Designing a minibinder against a bacterial LigA domain protein

The starting design is a helical minibinder of 83 residues, and the modelling cannot settle on how it sits against its target, a bacterial extradiol ring-cleavage dioxygenase LigAB LigA subunit domain-containing protein.

Starting design: SEDEARAFLRIKDEIYSAYPKAPDKIKNLIKDAKKKGLSPKEILKELADFFAHESPEVRSFFEVMEKNASDKTKELFLDILLQ

Target: MSSYALEKAMWTVGTSPEEAQKFRQSPVTYAEQFNLDADEKVSLATLAVGDMARRGASTLLLLMGFMAVHGPGGMGEYLQRMNKK

Folding the sequences together gives this model.
């Protein structure tokens, strides 16, 4: 129910280039450090921002983390994934 | 595209729900900036500055849009904020 851990993860990668690089290197391993259940870990590791938003995570924080990890040219991908159910 | 517009409508609803007085202020800022001939990038920068003291999350969102979205994508989002 709570989106807190997903938001914490996306805030962390969105505000630290070093953390974003750690995420890029091993998304599955990176997700393990947050208090996430199995489905949330998959959503985070795959950057399924539409699923994370459906779980209650702020779309603003999701964009910040997504762009930090994905980098230039990722805006279209973010918007596309936001529409997935 | 329609997918982008639908996503931006969700984002607008999140911002406008969290800050009920923001719609009028945002719309006026965008209208005034367009009259001055400001680019979409410049308008997003002013929006980020406007939220600097209101919400670090909203400020950060506008900064990410300003730095990373194409000009066409910026224009679409600004048009949606005006609706």
């Amino acid at each position: 129910m709570s989106s807190y851990a997903l938001e914490k993860a996306m805030w962390t990668v969105g505000t630290s280039p070093e953390e974003a690089q750690k995420f890029r290197q091993s998304p599955v391993t990176y997700a393990e450090q947050f208090n996430l259940d199995a489905d949330e870990k998959v959503s985070l590791a795959t950057l399924a921002v539409g699923d994370m938003a459906r779980r209650g995570a702020s779309t603003l924080l999701l964009l910040m983390g997504f762009m930090a990890v994905h980098g230039p040219g990722g805006m279209g991908e973010y918007l596309q994934r936001m529409n997935k159910k | 595209s329609e997918d982008e517009a639908r996503a931006f409508l969700r984002i607008k609803d999140e911002i406008y729900s969290a800050y009920p007085k923001a719609p009028d202020k945002i719309k006026n800022l965008i209208k005034d900036a367009k009259k001055k001939g400001l680019s979409p990038k410049e308008i997003l920068k002013e929006l980020a500055d406007f939220f600097a003291h209101e919400s670090p999350e909203v400020r950060s969102f506008f900064e990410v849009m300003e730095k990373n979205a194409s000009d066409k994508t910026k224009e679409l989002f600004l048009d949606i904020l005006l609706q």

All structures here are predicted, and every effect on binding comes from a computed interface score rather than a measurement. Each round changes the reference, meaning the best binder so far.

1. R6L/I15A/V58D alters two positions in the binder's helix 1 and one in helix 4, none with a known target partner. The variant scores below the starting design. Its placement is also uncertain, so contacts cannot explain the drop.

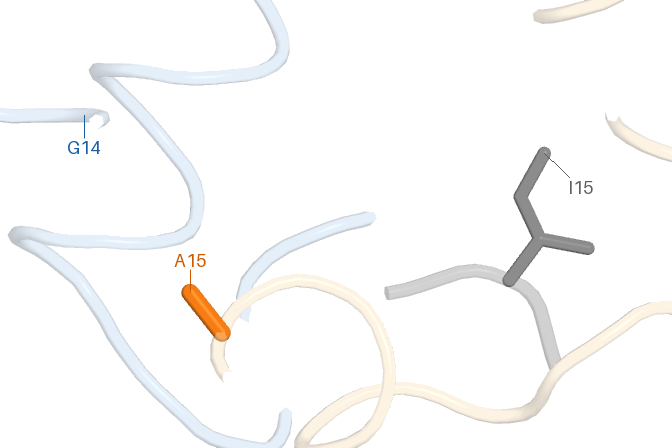
I15A near target Gly14, with the old binder laid onto the new pose; the old side chain is gray, the new one orange and the target blue. Throughout, dashed lines are the polar contacts of just the one model drawn; the description keeps to bonds found in a majority of the models.

2. E14L/I15L puts adjacent leucines in helix 1, replacing an acid and a branched hydrophobe whose contacts are undefined. The pair is inferior by the score. The extra nonpolar surface brings no reliable docking, and neither change can be blamed alone.

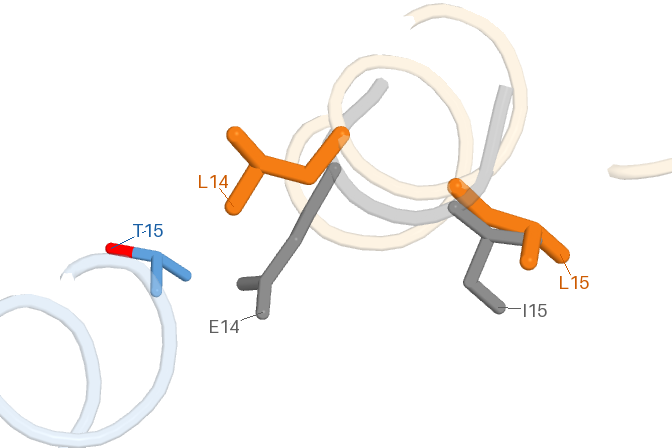
E14L/I15L near target Thr15, with the old binder superposed on the new pose.

3. E4V trades a glutamate early in helix 1, with no assignable partner, for a small hydrophobe. It scores below the reference, and there is no dependable model of the complex to say why.

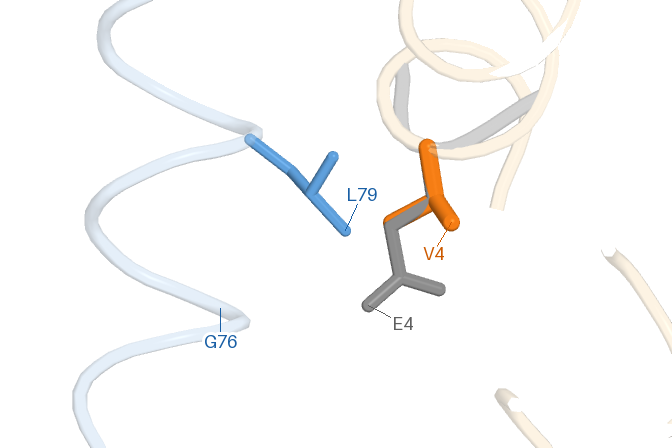
E4V with target Gly76 and Leu79.

4. R10Y replaces a flexible, positive side chain in helix 1, likewise unplaced, with an aromatic ring. By the score this is inferior, and the binder's orientation stays unresolved.

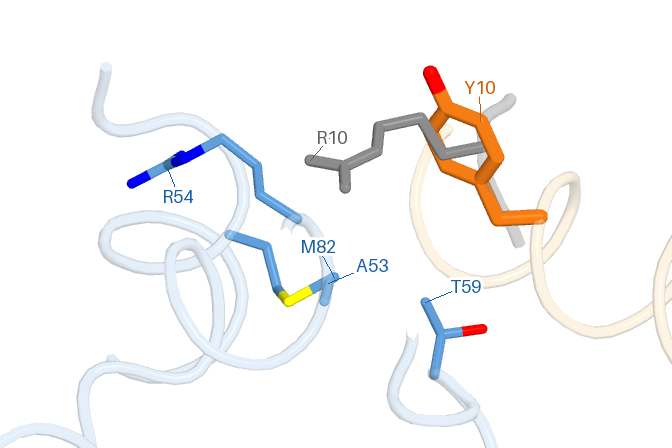
R10Y with target Ala53, Arg54, Thr59 and Met82.

5. E14R reverses the charge of binder Glu14, whose partners are unknown. The result scores below the reference, again without a trustworthy pose. Both variants lacking this glutamate have fallen short, which may reflect a preference for the acid, though only this round isolates it.

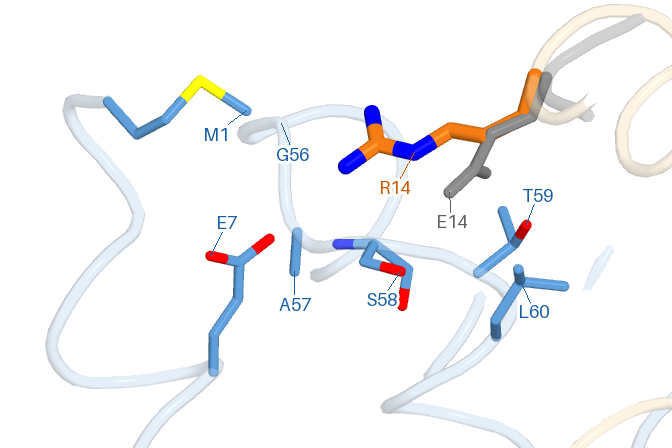
E14R with target residues including Glu7, Ser58, Thr59 and Leu60.

6. E4D/F8Y shortens one helix 1 side chain and adds a hydroxyl to another, neither with established contacts. Conservative as they are, the changes together prove inferior by the score. The model is too uncertain to supply a reason.

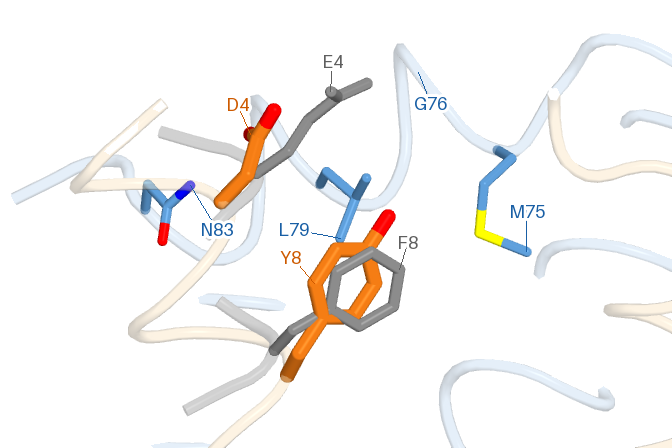
E4D/F8Y with target Met75, Gly76, Leu79 and Asn83.

7. N68K exchanges a neutral amide in helix 4, with no defined contacts, for a longer, positive side chain. It scores below the starting design, which is still the reference. No convincing arrangement emerges to account for this.

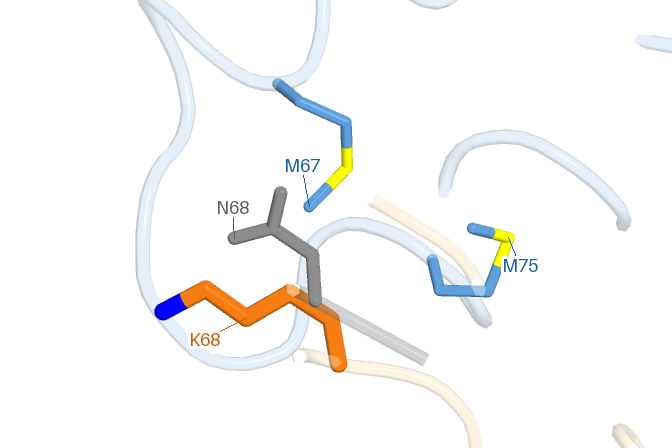
N68K with target Met67 and Met75.

8. P56E/E57I/S70T changes two neighbours in helix 4 and a loop serine, none yet located relative to the target. The variant scores above the reference and replaces it. The binder now has a credible pose: its Glu56 lies against target Trp11, and its Ile57 meets target Trp11 and Leu61. Binder Thr70 makes no consistent contact in this round. Isoleucine plausibly suits this nonpolar patch better than glutamate, and removing proline may alter the start of the helix, but the three contributions cannot be separated.

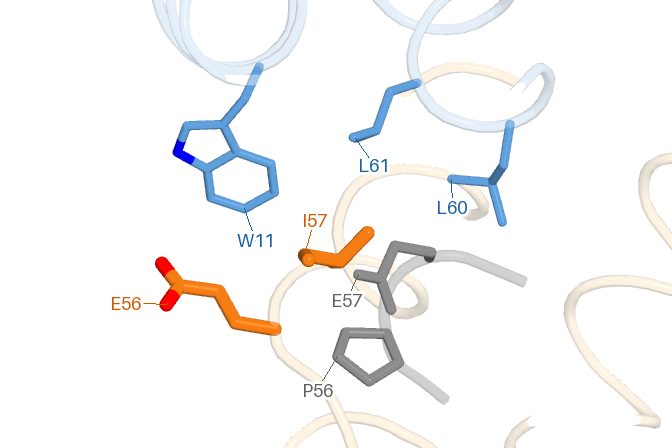
P56E/E57I with target Trp11, Leu60 and Leu61.

9. F8V removes the helix 1 ring that rests against target Leu63 and Met75. This is inferior by the score, and the pose becomes uncertain again. Valine is probably too short to reach those hydrophobic side chains, and it is also less at home in a helix.

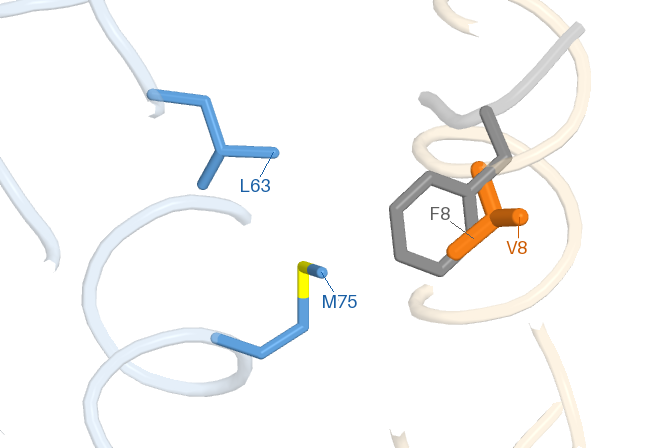
F8V with target Leu63 and Met75.

10. E4M substitutes methionine for the binder glutamate lying along target Met75 and Leu79. It scores far below the reference, and the binder no longer docks reliably. A hydrophobe looks reasonable beside those partners, yet methionine, valine and aspartate (the last in a pair) have all lost here. The position may need both glutamate's length and its charge, which could stabilize the amino end of helix 1.

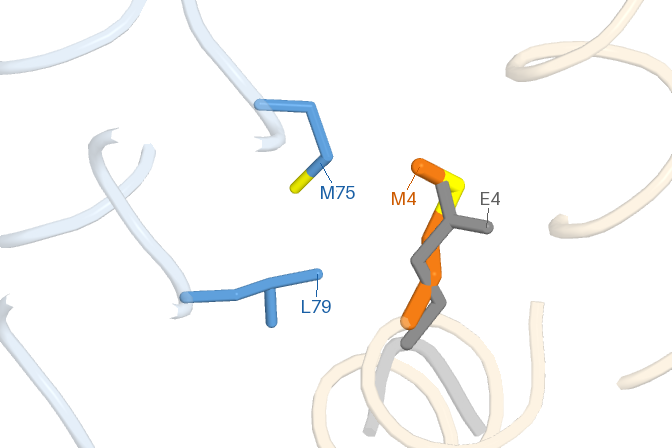
E4M with target Met75 and Leu79.

11. I80V trims one carbon from a helix 5 residue that has no persistent contact with the target. The variant is far superior by the score and becomes the reference. Valine makes no lasting contact either, so the interface does not explain this large gain. An adjustment in the packing of the binder's own helices is one possibility.

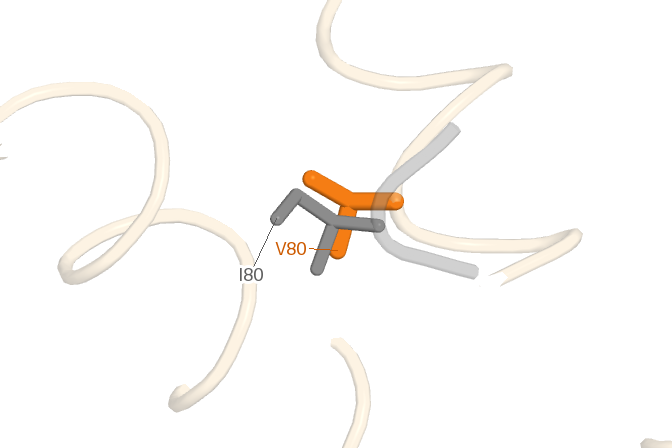
I80V, with no target residue near enough to be drawn.

12. R10K/F61K places lysines at binder Arg10, which grazes target Thr59, and binder Phe61, which sits against target Leu60, Leu63 and Met64. The pair scores far below the reference and loses the defined pose. I suspect the cost of swapping a ring for a charge on so hydrophobic a surface, although neither change is tested alone.

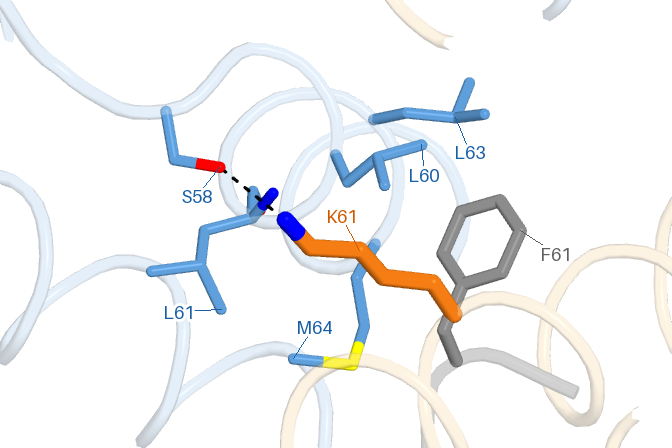
F61K with target Ser58, Leu60, Leu61, Leu63 and Met64.

13. D3E/A7V enlarges two helix 1 residues: Asp3 brushes target Leu79 and Asn83, and Ala7 just reaches the same leucine. Scoring above the reference, the pair is carried forward. Binder Glu3 now lies against Leu79 and hydrogen-bonds to Asn83, while binder Val7 nestles against target Met75 and Tyr78. The added reach and bulk seem to close gaps, outweighing a lost hydrogen bond from binder Glu14 to target Thr59.

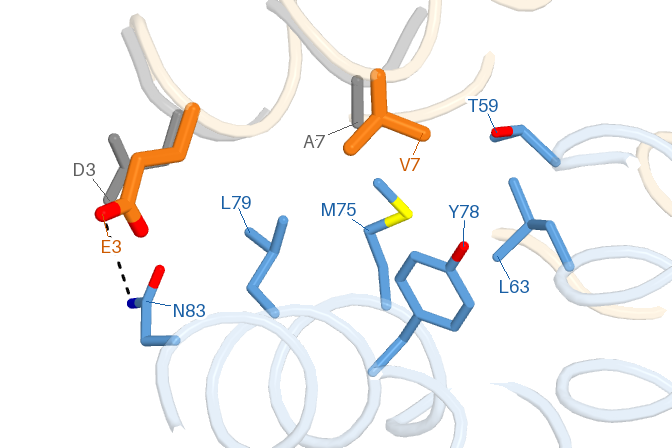
D3E/A7V with target residues including Met75, Tyr78, Leu79 and Asn83.

14. E56Y introduces an aromatic ring where the binder's glutamate leans on target Trp11. By the score it is far inferior. Tyrosine still meets the tryptophan, but binder Ser60 loses contact with it, and binder Thr70 leaves target Pro72, which it touches in the current reference. The bulkier ring may be shifting helix 4 and the loop beyond it.

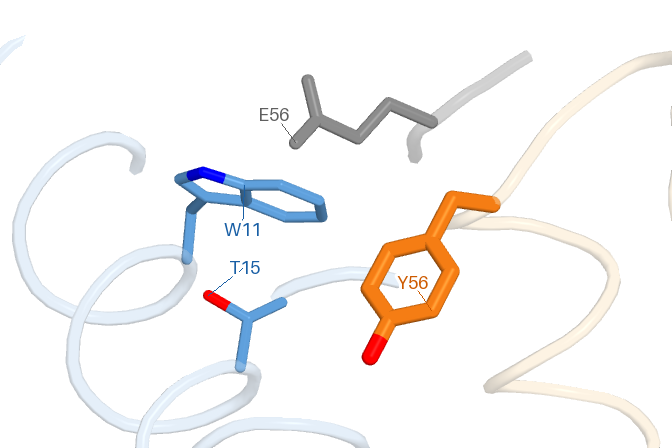
E56Y with target Trp11 and Thr15.

15. S1A/E3A changes binder Ser1, which skims target Leu79, and binder Glu3, which contacts that leucine and hydrogen-bonds to target Asn83. The variant scores below the reference. Ala1 has no stable partner, Ala3 only brushes Asn83, and binder Val7 comes away from target Met75. Losing the glutamate's reach is the likelier cause, consistent with round 13, though position 3 never changes by itself.

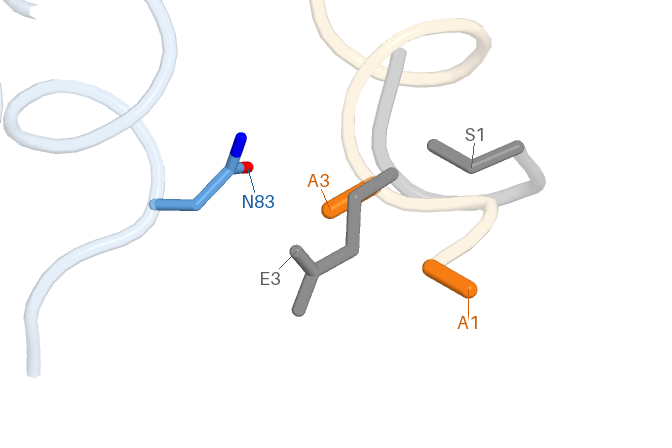
S1A/E3A near target Asn83, with the old binder overlaid on the new pose.

16. A69L enlarges a binder loop residue that lightly touches target Met67. It is superior by the score and is kept. The leucine itself only grazes target Met67 and Met75. Elsewhere, binder Met65 gains contact with target Leu63 and Met67, and binder Glu14 with target Ser58, while binder Thr70 parts from target Pro72. The benefit therefore looks indirect, perhaps a reseating of the binder's helices.

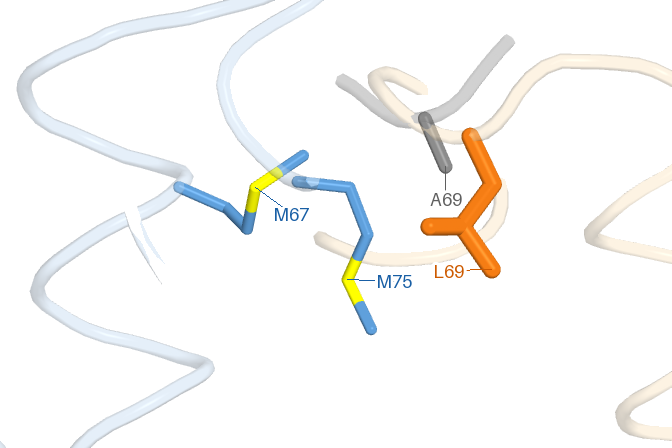
A69L with target Met67 and Met75.

The best design is the one from round 16. It carries D3E/A7V/P56E/E57I/A69L/S70T/I80V, scores far above the start and has a confidently predicted interface.

Final design: SEEEARVFLRIKDEIYSAYPKAPDKIKNLIKDAKKKGLSPKEILKELADFFAHESEIVRSFFEVMEKNLTDKTKELFLDVLLQ

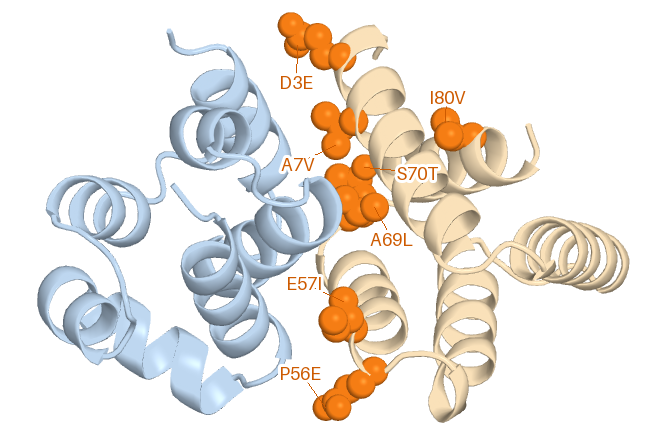
The whole final complex, with the target pale blue, the binder pale orange and side chains that differ from the start as orange spheres.

The predictions favor a binder that lays two helices across the target's leucine- and methionine-rich surface. Helix 1 supplies a compact hydrophobe, Val7, for target Met75 and Tyr78, and a large ring, Phe8, for Met75. Binder Ile11 covers target Thr59, Leu60 and Leu63, with binder Ile15 joining it at Leu60.

Long, charged side chains border this strip. Binder Glu3 reaches target Leu79 and Asn83, binder Glu4 lies along target Met75, and binder Arg10 rests on target Thr59. Binder Glu14 hydrogen-bonds to the target's Ser58 and to its backbone at Thr59 and Leu60.

On helix 4, the models favor Glu56 and Ile57 against target Trp11, and an aromatic Phe61 over target Leu60, Leu63 and Met64. The binder's Val64, Met65 and Asn68 gather around target Met67. Some of these assignments, namely binder Ile11, Val64 and Met65, rest on the modelled structure alone, since they are never varied.

The predictions argue against shrinking binder Phe8, replacing the glutamates at 4 and 14, or putting tyrosine at 56. Paired changes also caution against alanine at 3 and a charge at 61. A nonpolar target partner does not always call for a more hydrophobic side chain, and positions at or beyond the edge of the interface deserve attention, since binder Leu69 and Val80 each improve predicted binding with little or no direct contact.